# A nanobody against a bacteriocin immunity protein

The nanobody covers a mostly helical surface of the bacteriocin immunity protein, where aliphatic side chains and a tyrosine lie among charged and polar residues. All structures here are predicted, and each effect on binding is computed from them rather than measured.

Target sequence: MKKTEEINQIIVELYDLILNKEVKERERVSLIEAKNKLEKQEYFPRVMKDLEYQLRPLAIKSQLTPPVAAFYLKISTIGRFEQELGRGLASTPIAFGPFFQ

Starting nanobody: EVQLVESGGGVVQPGGSLRLSCAASGFTFRFSGMYWYRQAAGIERELIASISTSGNTNYVDSVKGRFTISRDNSENTMYLQMNSLRAEDTGLYYCAARTLDELNRLVDYWGQGTLVTVSS

Modelled complex:
């Protein structure tokens, strides 16, 4: 079961991006949609995957606004991280961050 | 009705301290970006400090290390702790908020300001 605190933190981060005037309208529309889905308690990993998919065309062209680009990398990590934890035997503390090495 | 009400301004000697408060109502405070602006006589209003919904803070160089912005979401209140005050800190201090309205549109709200006078 997904922790409510983690989801609430993501919603707060979505608000930070949405309220940033430098964020492109194309990005803001997708971020607002994800925020609304999470507030309606839709399945968290699916909402994050859908958001990643919607932002991917800008990501591929390196056209994401910098704070949205950082968030994009984070949500890709969240999706894989949660799938692995759901199958694991023990919880291991793992800091969120960029997965590029 | 949206309200932002500043308080805590006053007259203080150089080197003194003041704590400003901004009480908010009529919008979802915890999902709003909060800002302090300052306006000296004859000068345009300038942003001096901000605190995001996630608690990230930013300051202009002239106040770094002297001013601390904070928020208490349970009380719908933002604060500005001002230490080591200088004459150039004299001015009208405004609280501002950025949020989404019911139609998911970006809106800004402003308080009326509180006067800070730093003089010997």
């Amino acid at each position: 079961m997904k922790k409510t605190e983690e989801i609430n933190q993501i919603i707060v981060e979505l608000y930070d991006l949405i309220l940033n005037k430098e964020v492109k309208e194309r990005e803001r529309v997708s971020l607002i949609e994800a925020k609304n889905k999470l507030e309606k308690q839709e399945y968290f990993p699916r909402v994050m995957k859908d958001l990643e998919y919607q932002l991917r065309p800008l990501a591929i062209k390196s056209q994401l606004t910098p704070p949205v680009a950082a968030f994009y990398l984070k949500i890709s990590t969240i999706g894989r991280f949660e799938q692995e934890l759901g199958r694991g035997l023990a919880s291991t503390p793992i800091a969120f961050g960029p997965f590029f090495q | 009705e949206v309200q932002l009400v500043e308080s805590g301004g006053g007259v203080v000697q150089p080197g003194g301290s003041l704590r400003l408060s901004c009480a908010a109502s009529g919008f979802t405070f915890r999902f709003s970006g909060m800002y302090w602006y300052r306006q000296a006589a004859g000068i345009e209003r300038e942003l001096i400090a901000s605190i995001s919904t996630s608690g990230n803070t930013n300051y202009v160089d002239s106040v770094k290390g002297r001013f601390t912005i904070s928020r208490d979401n349970s009380e719908n209140t933002m604060y500005l702790q001002m230490n080591s005050l200088r004459a150039e800190d004299t001015g009208l201090y405004y609280c501002a908020a950025r949020t989404l309205d019911e139609l998911n549109r970006l809106v800004d709200y402003w308080g009326q300001g509180t006067l800070v006078t730093v003089s010997s």

The target's helices present Ile11, Val12, Tyr15, Asp16, Ile18, Leu19, Arg28, Ile32, Lys35, Asn36 and Glu39, and a loop adds Lys21. Numbering is sequential along each chain, without an antibody scheme. Every mutation is in the binder, and each mutant is built on and compared with the reference, the best design so far.

## 1. Arg98Lys

Arg98Lys in CDR3 is computed to be unfavorable. Arginine lies against target Leu19 and Lys21, despite sharing the latter's charge. Lysine keeps only Leu19, and the salt bridge from binder Asp108 to Lys21 also disappears, which may add to the cost.

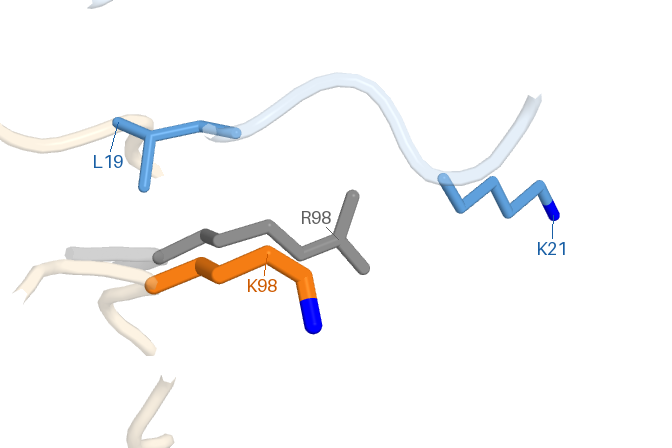
Arg98Lys beside target Leu19 and Lys21, with the old side chain in gray, the new one in orange and target residues in blue. Each close-up shows one of several predicted models, with close polar atoms joined by dashes; the text goes by what most predictions agree on, which may be fewer bonds.

## 2. Phe31Trp

Phe31Trp in CDR1 leaves predicted affinity about the same. The larger ring keeps target Ile11 and Tyr15 and adds Val12, but binder Leu100 loses Tyr15. The two changes may cancel, and Phe31 stays.

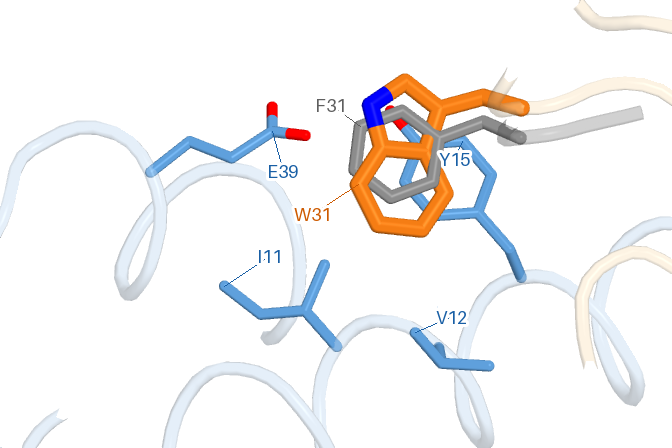
Phe31Trp with target Ile11, Val12, Tyr15 and Glu39.

## 3. Asp108Arg

Asp108Arg in CDR3 is expected to reduce affinity. The salt bridge to target Lys21 gives way to two neighboring positive charges. Binder Arg98 also leaves Leu19 and Lys21 and sits near target Arg28, so both repulsion and lost packing probably contribute.

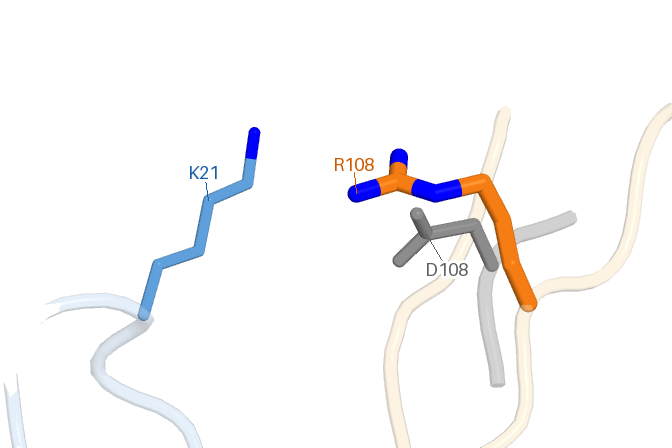
Asp108Arg with target Lys21.

## 4. Ser52Arg + Arg98Phe + Leu106Val

Ser52Arg + Arg98Phe + Leu106Val is computed to be neutral and is not kept. In CDR2, Arg52 forms a salt bridge with target Asp16, which serine hardly reaches. Phe98 spreads over target Leu19, Asn20, Lys21 and Arg28, and binder Tyr35 and Tyr37 gain hydrogen bonds to Lys21.

Losses elsewhere seem to offset this. The shorter Val106 gives up leucine's packing against target Ile18, Leu19 and Arg28. Binder Phe31 loses Ile11, binder Asn104 loses Ile32, and binder Thr53 loses its hydrogen bond to the Val12 backbone.

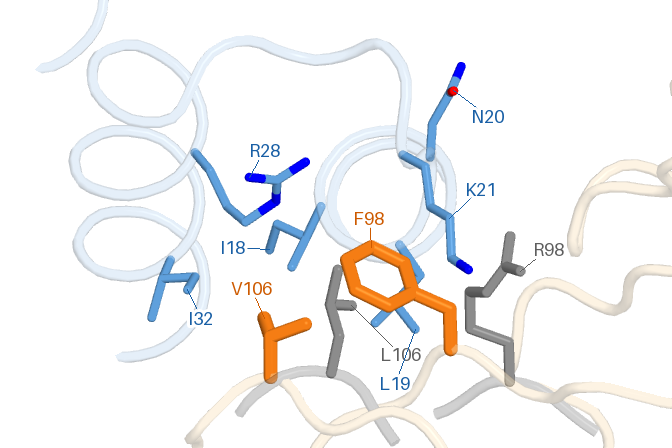
Arg98Phe and Leu106Val with target Ile18, Leu19, Asn20, Lys21, Arg28 and Ile32.

## 5. Phe31Leu + Ser54Phe + Asn104Ile

Phe31Leu + Ser54Phe + Asn104Ile, one mutation in each CDR, gives a large predicted loss. In the reference, Phe31 covers target Ile11 and Tyr15, Ser54 hydrogen-bonds to Asp16, and Asn104 meets Ile32. The mutant cannot be placed reliably on the target, so its contacts are unknown and no single mutation can be blamed.

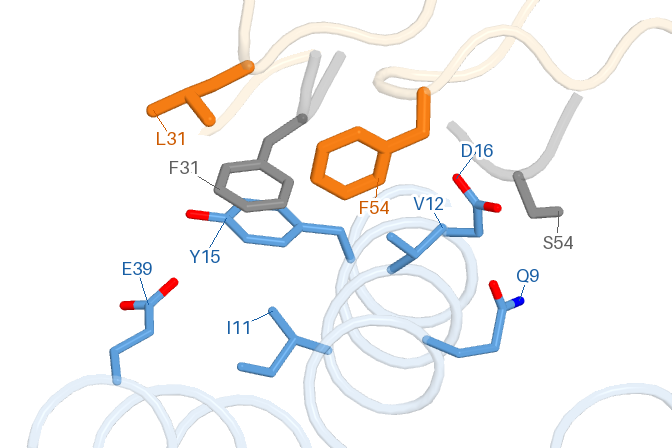
Phe31Leu and Ser54Phe with target residues including Ile11, Val12, Tyr15 and Asp16.

## 6. Arg98Ile

With Arg98Ile, expected affinity is essentially unchanged, and Arg98 stays. Isoleucine touches both target Leu19 and Lys21, as arginine and phenylalanine do and lysine does not. Covering both residues therefore seems to matter more than a positive charge.

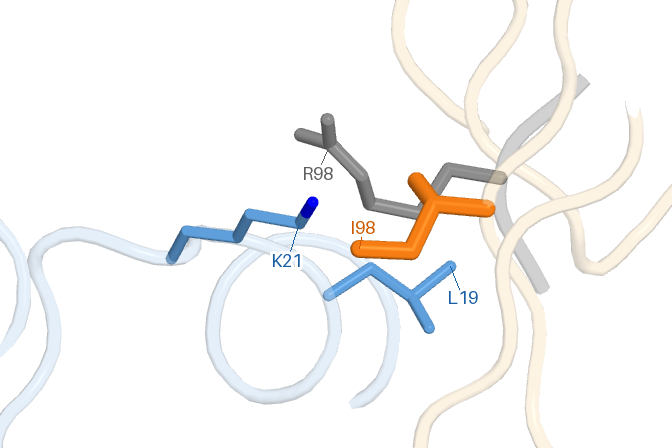
Arg98Ile with target Leu19 and Lys21.

## 7. Asn104Thr

Asn104Thr in CDR3 is a predicted loss. Asparagine rests against target Ile32, whereas threonine only grazes it, probably because the shorter, branched side chain lacks the reach.

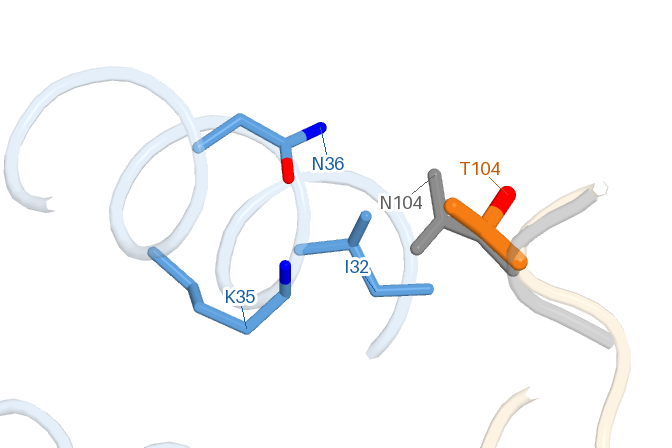
Asn104Thr with target Ile32, Lys35 and Asn36.

## 8. Leu106Lys

Leu106Lys in CDR3 is computed to be strongly unfavorable. Leucine sits against target Ile18, Leu19 and Arg28, while the mutant has no dependable binding geometry. A positive charge plausibly fits poorly beside two aliphatic residues and an arginine.

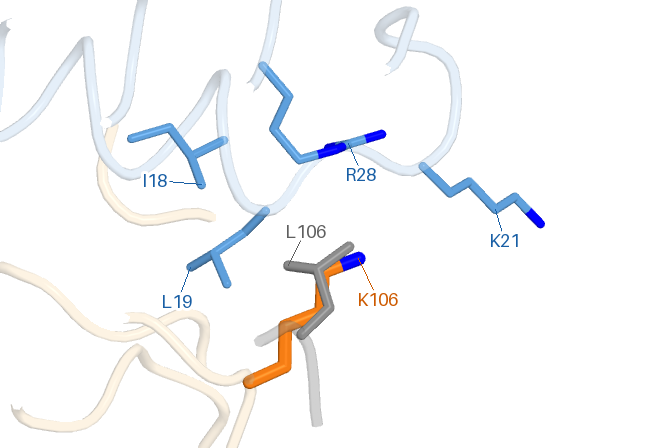
Leu106Lys with target Ile18, Leu19, Lys21 and Arg28.

## 9. Gly33Ala

Gly33Ala in CDR1 is expected to enhance affinity, and this mutant becomes the reference. Glycine scarcely reaches target Leu19, while the added methyl group packs against it and may also stiffen the loop. The gain comes even though this model lacks the salt bridge between binder Asp108 and target Lys21.

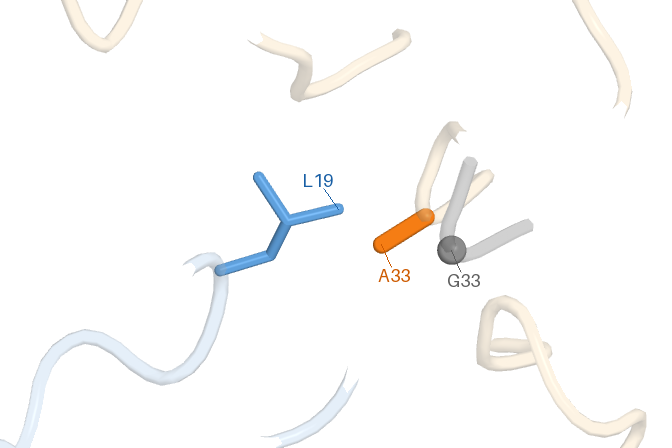
Gly33Ala with target Leu19.

## 10. Arg30Lys + Thr53Tyr + Asn104Asp

Arg30Lys + Thr53Tyr + Asn104Asp brings a predicted gain, and all three mutations carry forward. Position 30 in CDR1 has no consistent target contact with either side chain. In CDR2, Tyr53 keeps the backbone hydrogen bond to target Asp16 and extends the packing from Tyr15 to Val12 and Asp16.

Asp104 still meets target Ile32 but hydrogen-bonds to Asn36 instead of Lys35, and binder Leu100 loses Lys35. Broader packing at 53 and the new bond at 104 could both help, but their shares cannot be separated.

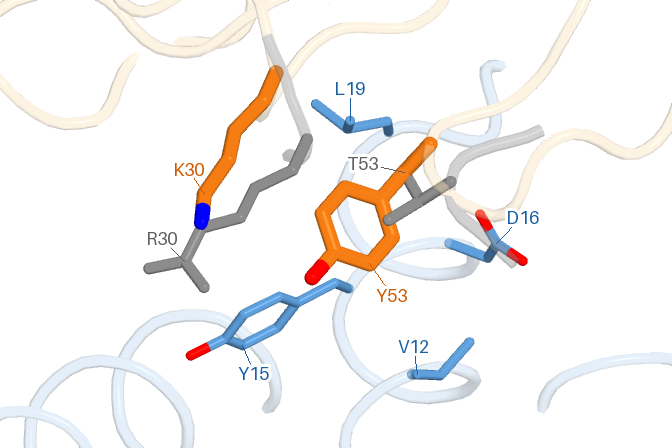
Thr53Tyr and Arg30Lys with target Val12, Tyr15, Asp16 and Leu19.

## 11. Phe31Ser + Ala33Phe + Ser54Lys

Phe31Ser + Ala33Phe + Ser54Lys is expected to reduce affinity sharply. The mutant removes a ring that in the current reference contacts target Tyr15, Ile18, Leu19 and Lys35. It also adds bulk near Leu19 and removes the hydroxyl bonded to target Asp16. Any of these could matter, but the modelled complex is too uncertain to tell.

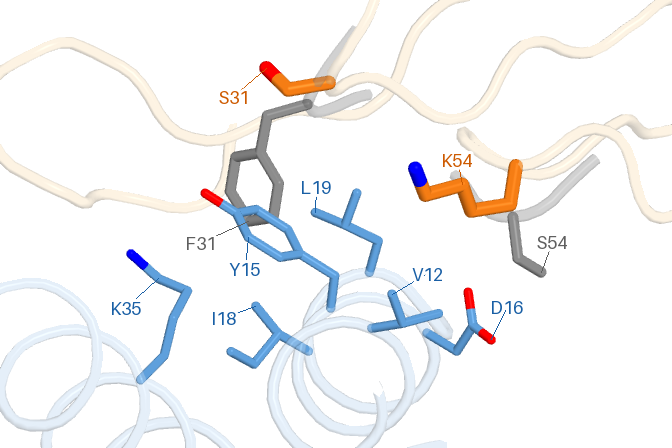
Phe31Ser and Ser54Lys with target Val12, Tyr15, Asp16, Ile18, Leu19 and Lys35.

## 12. Leu106Trp

Leu106Trp produces a large predicted loss. Tryptophan keeps target Arg28 but loses Leu19, and a new hydrogen bond from binder Ser52 to Asp16 does not compensate. The site appears to need leucine's shape as well as its hydrophobicity.

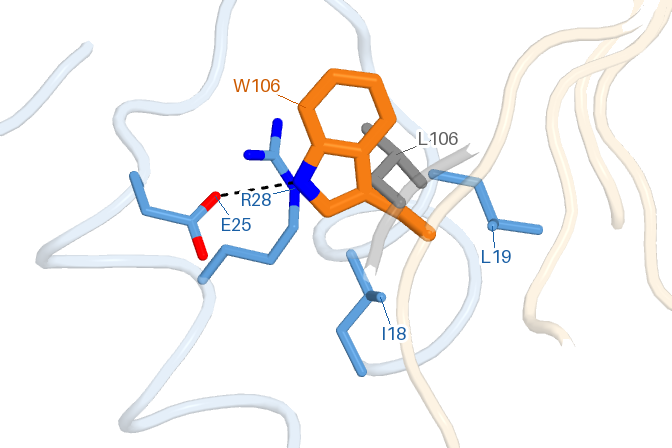
Leu106Trp with target Ile18, Leu19, Glu25 and Arg28.

## 13. Ser32Phe

Ser32Phe in CDR1 is computed to be highly unfavorable. Both side chains only brush target Leu19. Binder Ala33 gains packing on Leu19 and binder Tyr53 loses packing on Asp16, but these small shifts do not explain so large an effect.

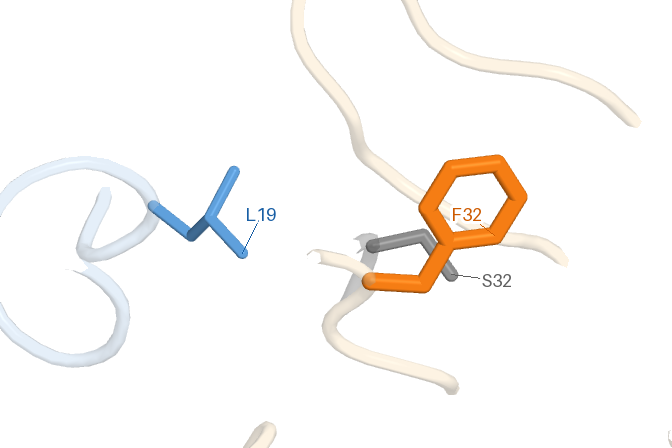
Ser32Phe with target Leu19.

## 14. Tyr53Val

Tyr53Val is computed to be favorable and joins the reference. Valine gives up packing on target Asp16 but keeps the backbone hydrogen bond to it, and still covers Val12 and Tyr15. Binder Phe31 regains Ile11, and binder Asp104 forms a salt bridge with Lys35. A compact nonpolar residue may let the other loops settle more closely.

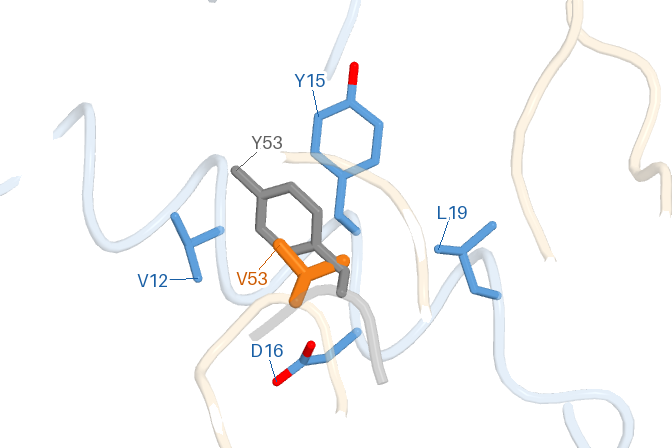
Tyr53Val with target Val12, Tyr15, Asp16 and Leu19.

## 15. Ser54Ala

Ser54Ala makes no appreciable difference to predicted affinity, so Ser54 stays. The side-chain hydrogen bond to target Asp16 goes, the backbone one remains, and binder Val53 gains packing on Asp16. The hydroxyl appears dispensable here.

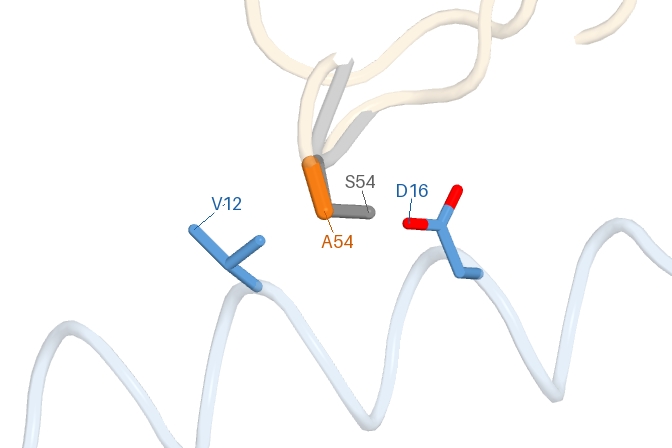
Ser54Ala with target Val12 and Asp16.

## 16. Val53Thr

Val53Thr is expected to reduce affinity. Threonine keeps target Tyr15 and adds hydrogen bonds to Asp16 and the Val12 backbone, but no longer packs against Val12. Because the two side chains are similar in shape, this suggests that nonpolar contact is worth more here than hydrogen bonds, which must compete with water.

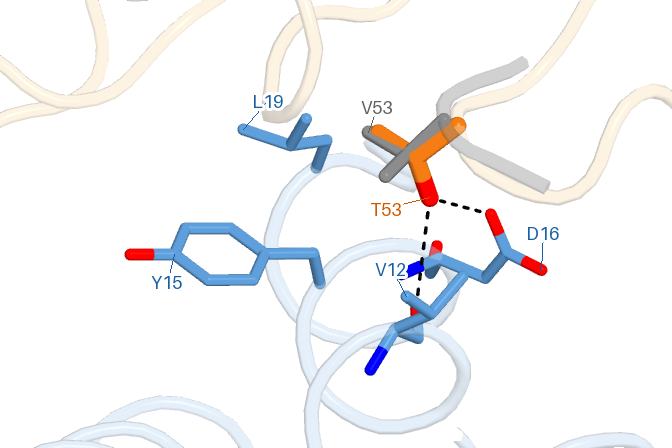
Val53Thr with target Val12, Tyr15, Asp16 and Leu19.

## 17. Ser32Gly + Ser52Lys + Asp108Pro

Ser32Gly + Ser52Lys + Asp108Pro yields neither a predicted gain nor a loss, and the reference stands. Position 32 still only skims target Leu19, while Lys52 now lies against Asp16 and binder Ala33 against Leu19. These gains may balance the loss of Asp108's salt bridge to target Lys21 and of binder Phe31's contact with Ile11.

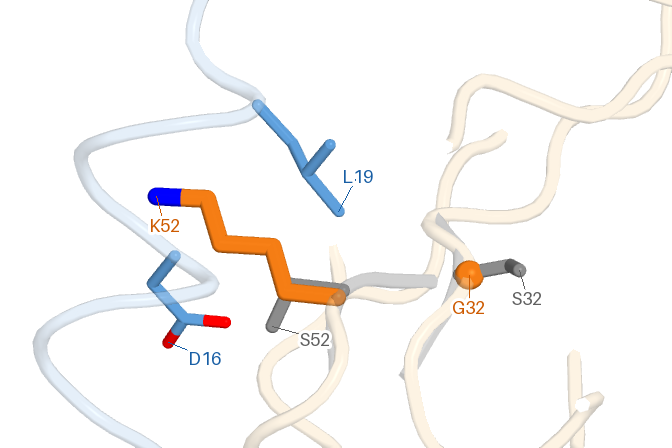
Ser52Lys and Ser32Gly with target Asp16 and Leu19.

## The final design and what the target wants

The best design carries Arg30Lys + Gly33Ala + Thr53Val + Asn104Asp, a large predicted gain over the start.

Final nanobody: EVQLVESGGGVVQPGGSLRLSCAASGFTFKFSAMYWYRQAAGIERELIASISVSGNTNYVDSVKGRFTISRDNSENTMYLQMNSLRAEDTGLYYCAARTLDELDRLVDYWGQGTLVTVSS

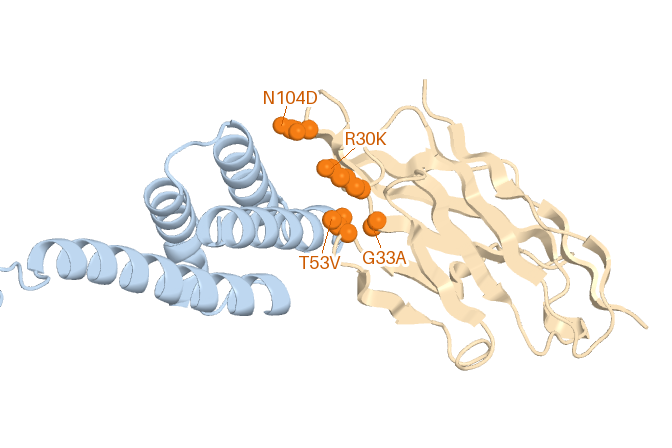
The final complex, with the target in pale blue, the binder in pale orange and side chains that differ from the start as orange spheres.

The predictions favor well-fitted nonpolar side chains over the target's helices. An aromatic residue at binder position 31 covers Ile11 and Tyr15, and valine at 53 covers Val12 and Tyr15. Binder Leu100 meets Ile18, Ile32 and Lys35, although it is never varied. Around target Leu19, the models prefer leucine at 106, alanine over glycine at 33, and a residue at 98 that also reaches Lys21.

Polar contacts complete the interface. The binder backbone at 53 and 54 bonds to target Asp16, with serine or alanine serving at 54. Binder Asp104 pairs with Lys35 and Asn36, though its benefit is not isolated, and binder Asp108 pairs with Lys21, a bridge that some mutants lose without net cost.

The predictions argue against lysine or tryptophan at 106, phenylalanine at 32, arginine at 108, lysine at 98 and threonine at 53 or 104. They also disfavor both combinations that remove the ring at 31 while enlarging 54, although each carries a third mutation.